Engineer: The target is a DUF1795 domain-containing protein from Megasphaera, or possibly one domain of it.

Target sequence: MKKMILAAALAASFITGAAAAETYHTYTDRENRFTLSLPDSFTVVTPLRREVKLAAVRPDGKVCTQISEEPWSDAEKKQGGNRLLNWQKSYLAALAKDAGISRLHHELTVLNGRQCLRISYTCTLPYGNDTLALYVERIIFTDGDKIITVMNSVEEKRKEAALPLFDTIAGSFFFY

Starting minibinder: MSKELFLKFKAVNPKSGNEYYIGISKENGKYSYYVDDKKGFIIAYKEDIDSLDDALKLAKKFV

Analyst: Every structure and outcome here is predicted, and none comes from measurement.

Engineer: What's the predicted effect of the binder mutations p.Ile22Val/p.Asp36Arg/p.Tyr45Phe on binding?

Analyst: Strongly negative, with no reliable pose. In the starting design, our baseline, Asp36 forms a salt bridge with target Arg49, which an arginine might repel. But Ile22, beside target Leu48, and Tyr45, against target Val45 and Pro59, also change, so the cause is unresolved.

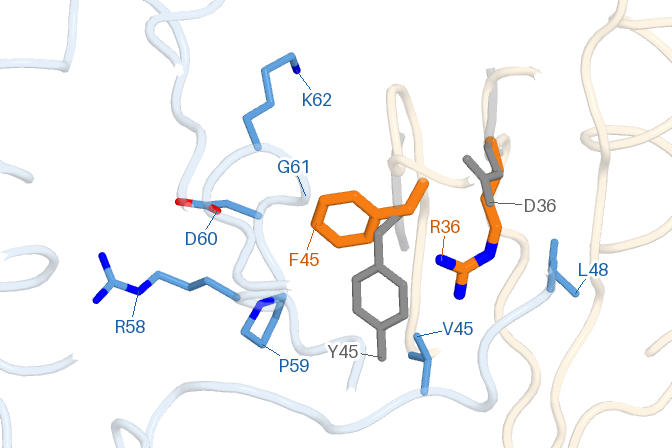
Binder p.Tyr45Phe and p.Asp36Arg, overlaid on the earlier pose near target Val45, Leu48 and Pro59, with old side chains gray, new ones orange and target residues blue. The close-ups each come from a single predicted structure, whose polar contacts are dashed; a bond that most other predictions lack is treated as absent in the text.

Engineer: Can p.Glu47Pro be regarded as beneficial?

Analyst: No, it is predicted to be inconsequential. Either loop residue rests against target Pro59, so that contact apparently needs no charge.

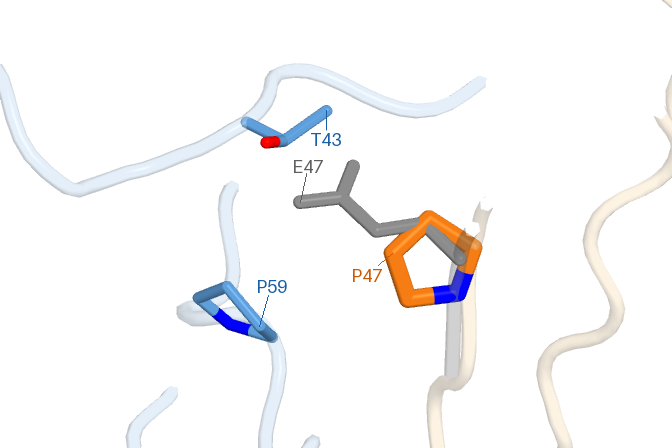
Binder p.Glu47Pro with target Thr43 and Pro59.

Engineer: What's the expected binding outcome of p.Lys15Asn/p.Tyr34His?

Analyst: An improvement, and this becomes the baseline. Loop position 15 has no lasting target contact either way. On the third strand, His34 does what tyrosine did, lying against target Val45 and Leu48 and hydrogen bonding to the backbone of Thr46. The contacts don't explain the gain.

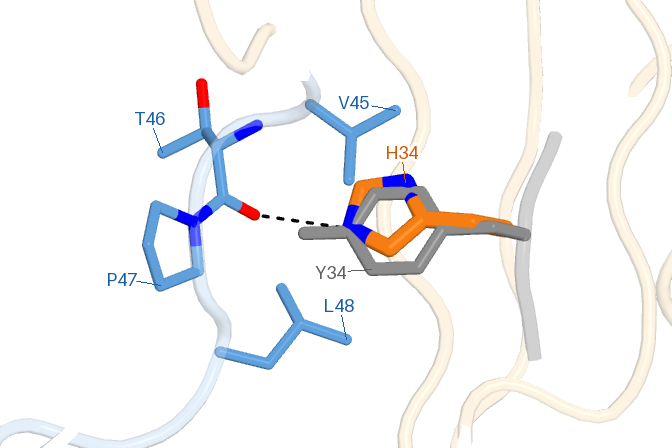
Binder p.Tyr34His with target Val45, Thr46 and Leu48.

Engineer: What's the modelled effect of p.Asp36Val?

Analyst: Positive, and it is carried forward. In this baseline, Asp36 touches target Leu48 but no longer pairs with Arg49. Valine keeps the contact, and a nonpolar, strand-favoring residue plausibly suits a leucine neighbor better. Binder Ile42 also gains target Gln66, while binder Asp37 and Ile43 lose target Leu125 and Tyr127, respectively.

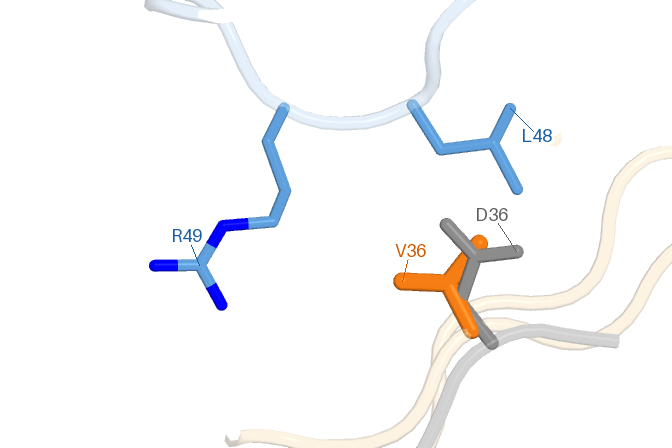
Binder p.Asp36Val with target Leu48 and Arg49.

Engineer: Is p.Lys8Trp/p.Asn18Val/p.His34Phe beneficial?

Analyst: No, it is predicted to be highly detrimental, and no dependable pose emerges. Binder Lys8 and His34 hydrogen bond to the target backbone at Leu48 and Thr46, while Asn18 only grazes target Pro126. Removing both bonds may be too much, though no mutation is isolated.

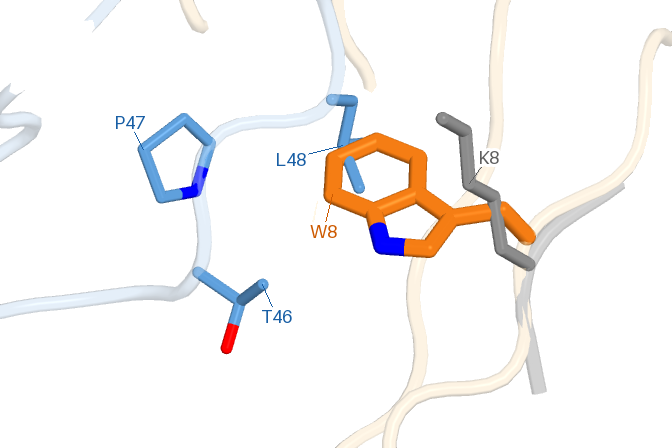
Binder p.Lys8Trp, overlaid on the earlier pose, with target Thr46, Pro47 and Leu48.

Engineer: What's the computed outcome of p.Phe41Ser?

Analyst: A large reduction, leaving the pose uncertain. Phe41 reaches from a binder loop into a hydrophobic pocket formed by target Cys123, Leu125, Leu134, Val136 and Met151. Small, polar serine presumably leaves that pocket unfilled.

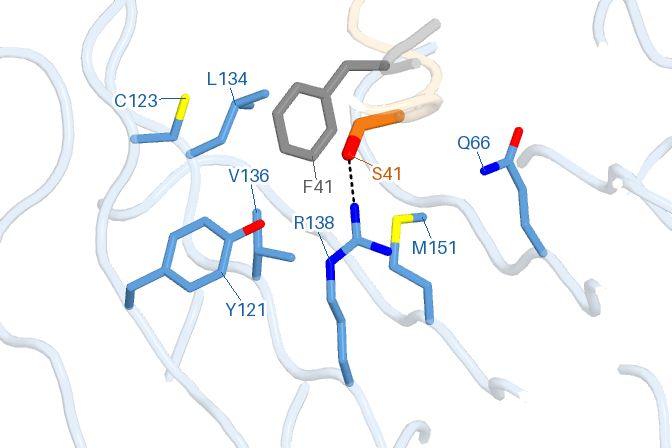
Binder p.Phe41Ser with target Cys123, Leu134, Val136 and Met151.

Engineer: What effect is predicted for p.Ile22Gln?

Analyst: A very negative one, without a trustworthy pose. Ile22, on the second strand, only brushes target Leu48, which hardly explains such a loss. It may instead support the binder's fold, which would also fit the earlier variant containing Val22.

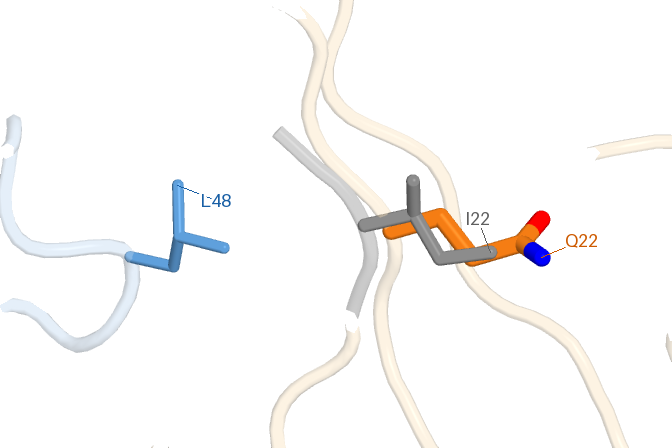
Binder p.Ile22Gln, overlaid on the earlier pose, with target Leu48.

Engineer: Does p.Lys3Leu/p.His34Tyr help engage the target?

Analyst: No, it is modelled as detrimental. Leu3 keeps lysine's contact with target Thr43 and adds backbone hydrogen bonds to Val44 and Thr46. Tyr34 matches histidine's contacts. That doesn't account for the decline, although the result is consistent with a preference for His34.

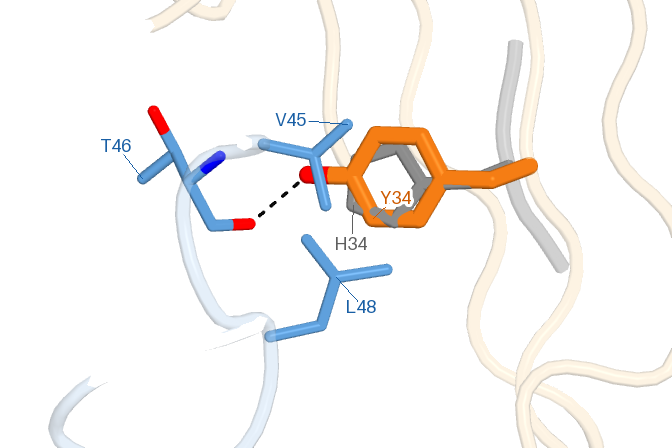
Binder p.His34Tyr with target Val45, Thr46 and Leu48.

Engineer: What binding outcome is expected from p.Ile43Val/p.Tyr45Phe?

Analyst: A reduction. Both sit on the binder's fourth strand and keep their partners: Val43 meets target Leu132, and Phe45 covers target Thr43, Val45, Val57 and Pro59. The shorter valine may fit less snugly, but the two mutations can't be separated here.

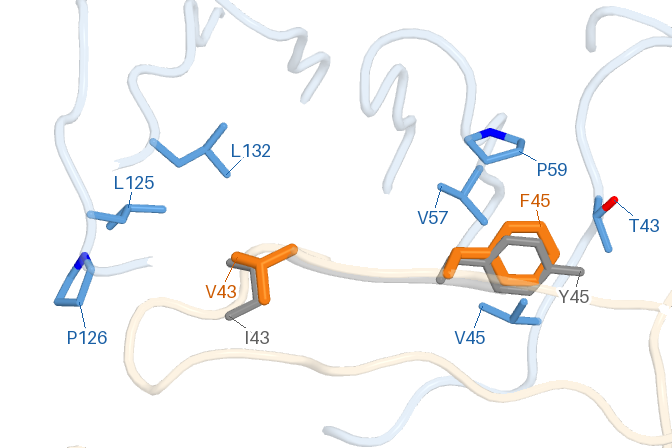
Binder p.Tyr45Phe and p.Ile43Val with target Val45, Val57, Pro59 and Leu132.

Engineer: What's the predicted effect of p.Asp37Arg/p.Tyr45Phe/p.Lys61Leu?

Analyst: Sharply negative, with no credible pose. Besides losing the hydroxyl at 45, the binder changes two marginal contacts: loop residue Asp37 near target Arg49 and Leu125, and helix residue Lys61 near target Gly128. Repulsion between Arg37 and target Arg49 is one possibility.

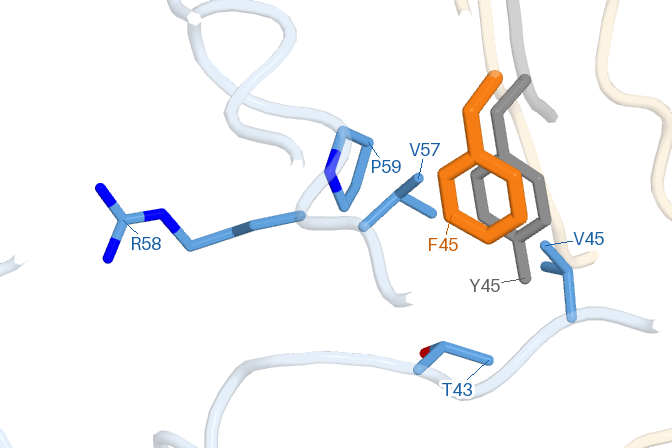
Binder p.Tyr45Phe with target Thr43, Val45, Val57 and Pro59.

Engineer: Can p.Lys3Arg/p.His34Phe/p.Lys38Tyr be considered beneficial?

Analyst: No, the predicted effect is inconsequential. Phe34 still touches target Val45 and Leu48 but cannot hydrogen bond to Thr46, and binder Lys8 loses its bond to target Leu48. Arg3 adds backbone bonds to target Val44 and Thr46, while Tyr38 trades a backbone bond with target Arg49 for contact with Leu125 and Pro126. Gains and losses may cancel.

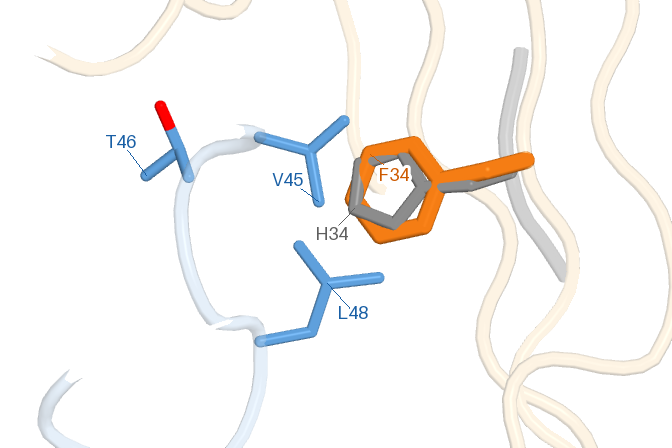
Binder p.His34Phe with target Val45, Thr46 and Leu48.

Engineer: What's the modelled outcome of p.Lys38Arg/p.Gly40Asn/p.Ile43Ala?

Analyst: A steep reduction. Arg38 swaps the bond with target Arg49 for a salt bridge to Asp98. Asn40 keeps glycine's backbone bond to target Gln66 and adds a hydrogen bond to Glu51. Ala43, however, scarcely reaches target Leu132. Lost nonpolar contact may outweigh the polar gains, or the loop may need glycine's flexibility.

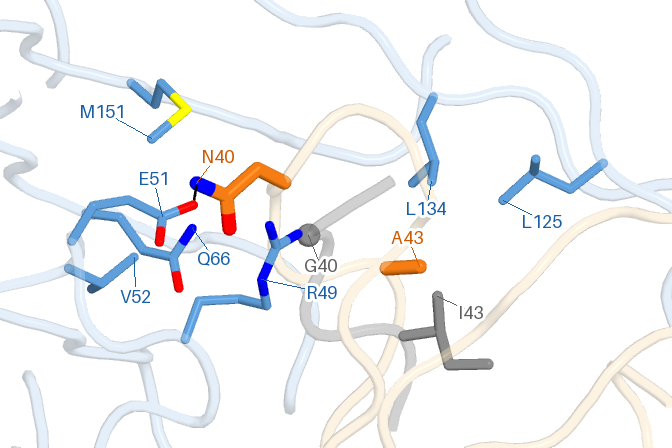
Binder p.Gly40Asn and p.Ile43Ala with target Glu51, Gln66, Leu125 and Leu134.

Engineer: What's the computed effect of p.Phe6Ile/p.Tyr21Gln/p.Tyr45Phe?

Analyst: Positive, so all three join the baseline. Position 6 has no stable target contact, Gln21 lies against target Leu48 as tyrosine did, and Phe45 covers the same largely nonpolar patch. The contacts reveal no cause. Phe45 is evidently tolerated, which casts suspicion on its companions in earlier variants.

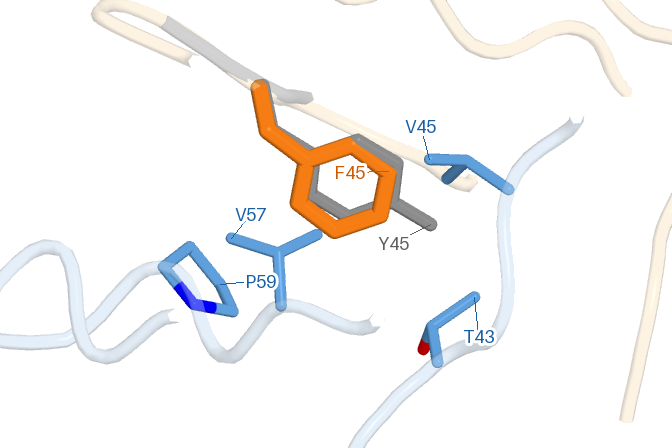
Binder p.Tyr45Phe with target Thr43, Val45, Val57 and Pro59.

Engineer: Is p.Ser2Glu beneficial?

Analyst: No, it is expected to make little difference. Neither residue at the binder's N-terminal end holds a contact with the target, so the new charge seems to have no partner.

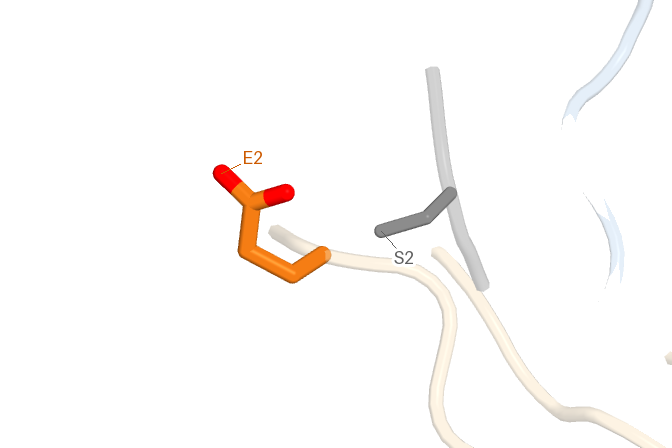
Binder p.Ser2Glu, with the old binder overlaid on the new pose and no target residue close enough to draw.

Engineer: What outcome is predicted for p.Ser2Leu/p.Lys8Ile/p.Lys38Trp?

Analyst: A large reduction, and the binder moves. Leu2 stays uninvolved. Ile8 loses lysine's contact and hydrogen bond with target Leu48, and Trp38 leaves target Arg49 for Tyr91 and Ala94. Binder Leu5 and Gln21 also lose their hold on target Thr46 and Leu48, respectively. Losing one anchor while adding a bulky ring elsewhere may displace the binder.

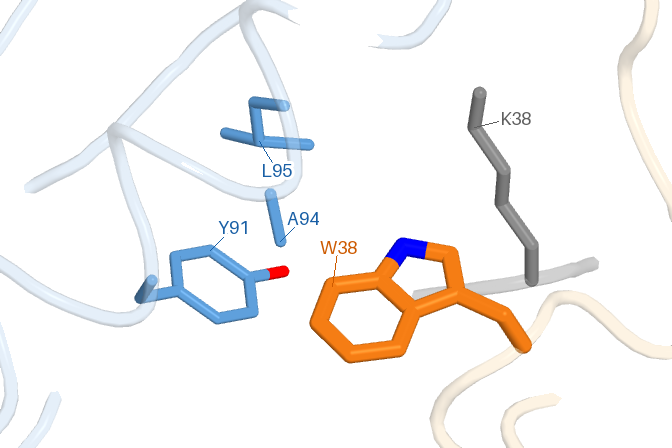
Binder p.Lys38Trp with target Tyr91, Ala94 and Leu95, the old binder overlaid on the new pose.

Engineer: What's the expected effect of p.Phe41Thr/p.Phe45Leu/p.Lys61Arg?

Analyst: Strongly negative, with no convincing pose. Two aromatic contacts are replaced together, while position 61 only skims target Gly128. Given the serine result, threonine underfilling the hydrophobic pocket could be enough, so Leu45 can't be judged.

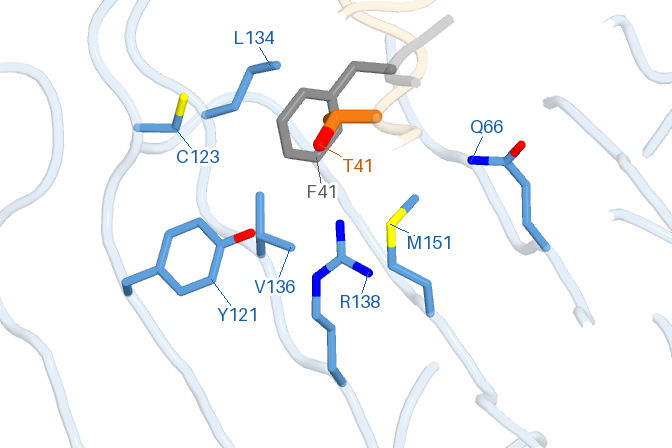
Binder p.Phe41Thr with target Cys123, Leu134, Val136 and Met151.

Engineer: Can p.Lys3Leu alone be regarded as beneficial?

Analyst: No, it is modelled as inconsequential. Leucine keeps the contact with target Thr43 and adds a backbone-to-backbone hydrogen bond with Val44. This points to Tyr34 as the liability in their earlier pairing, though the baseline has since changed.

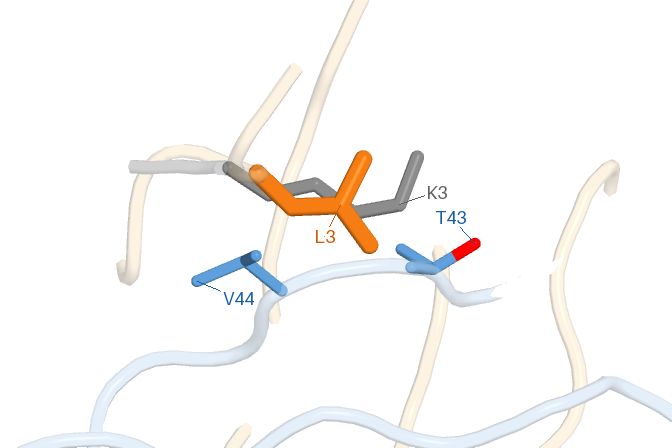
Binder p.Lys3Leu with target Thr43 and Val44.

Engineer: What's the computed binding outcome of p.Glu47Arg?

Analyst: No meaningful shift. Arginine turns a glancing contact with target Thr43 into a hydrogen bond, while binder Lys3 loses touch with that threonine. As with proline, this position seems permissive.

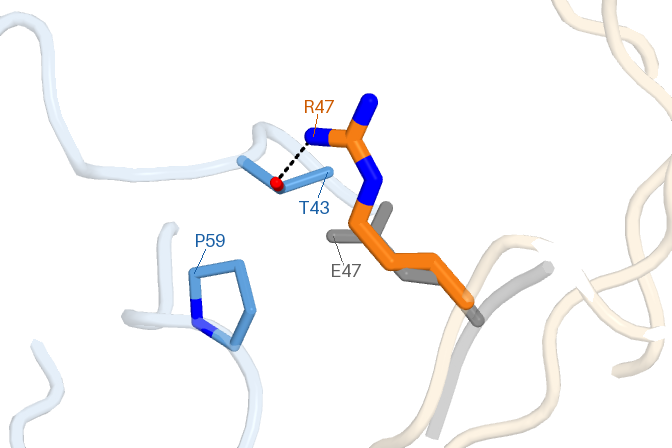
Binder p.Glu47Arg with target Thr43 and Pro59.

Engineer: What's the predicted effect of p.Tyr20Trp?

Analyst: Very negative. Tyr20, on the second strand, just reaches target Pro126. Tryptophan presses against Leu125 and Pro126, and the pose changes. Binder Asp37 and Lys39 gain salt bridges to target Arg138 and Glu70, but binder Lys3 and Leu5 leave target Thr43, Thr46 and Leu48. The larger ring probably levers the binder away from that stretch.

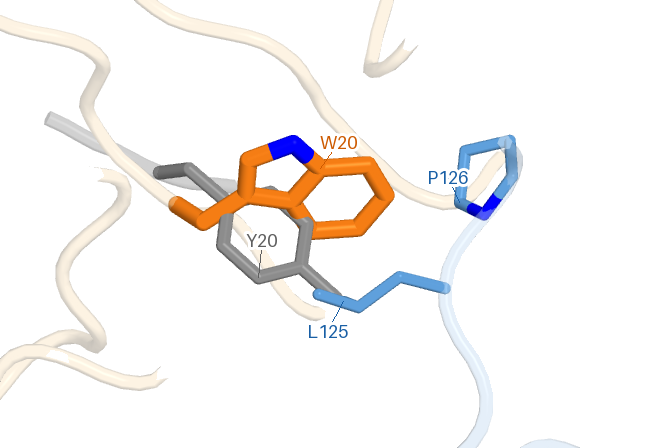
Binder p.Tyr20Trp with target Leu125 and Pro126, the old binder overlaid on the new pose.

Engineer: Which design comes out best overall?

Analyst: The one carrying p.Phe6Ile/p.Lys15Asn/p.Tyr21Gln/p.Tyr34His/p.Asp36Val/p.Tyr45Phe. It is predicted to bind far better than the start, with a confidently modelled interface.

Final sequence: MSKELILKFKAVNPNSGNEYQIGISKENGKYSYHVVDKKGFIIAFKEDIDSLDDALKLAKKFV

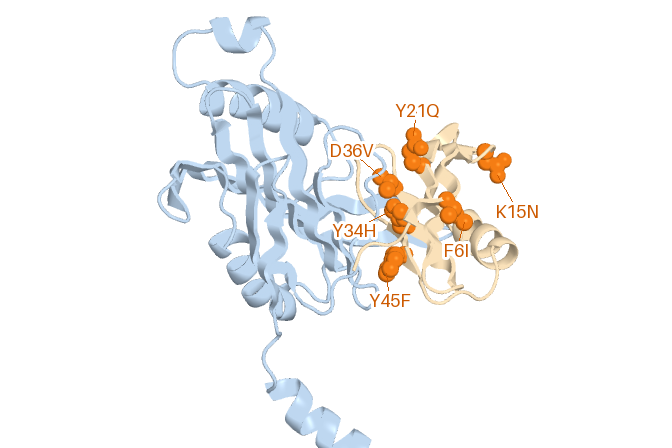
The whole final complex, with the target pale blue, the binder pale orange and side chains that differ from the start as orange spheres.

Engineer: What does this target want from a binder?

Analyst: The predictions favor a large hydrophobic side chain, here Phe41, in the target pocket around Leu134, Val136 and Met151. Beside it, they favor keeping Ile43 against target Leu132 and an aromatic ring at binder position 45 over target Val45, Val57 and Pro59.

Along the target stretch from Thr43 to Leu48, they favor nonpolar contact from binder Leu5 and Val36, with Lys8 and probably His34 hydrogen bonding to the target backbone. The best design also retains Gly40's backbone bond to target Gln66, Lys39's salt bridge to target Asp98 and Phe62's contact with target Tyr127, though none is tested alone. Binder positions 2, 3 and 47 appear tolerant.

The predictions argue against small polar residues at binder position 41, glutamine at 22 and tryptophan at 20. Less certainly, since these come only in combinations, they disfavor shrinking Ile43, replacing Lys8 with a hydrophobic residue, and placing arginine at 36 or 37, near target Arg49.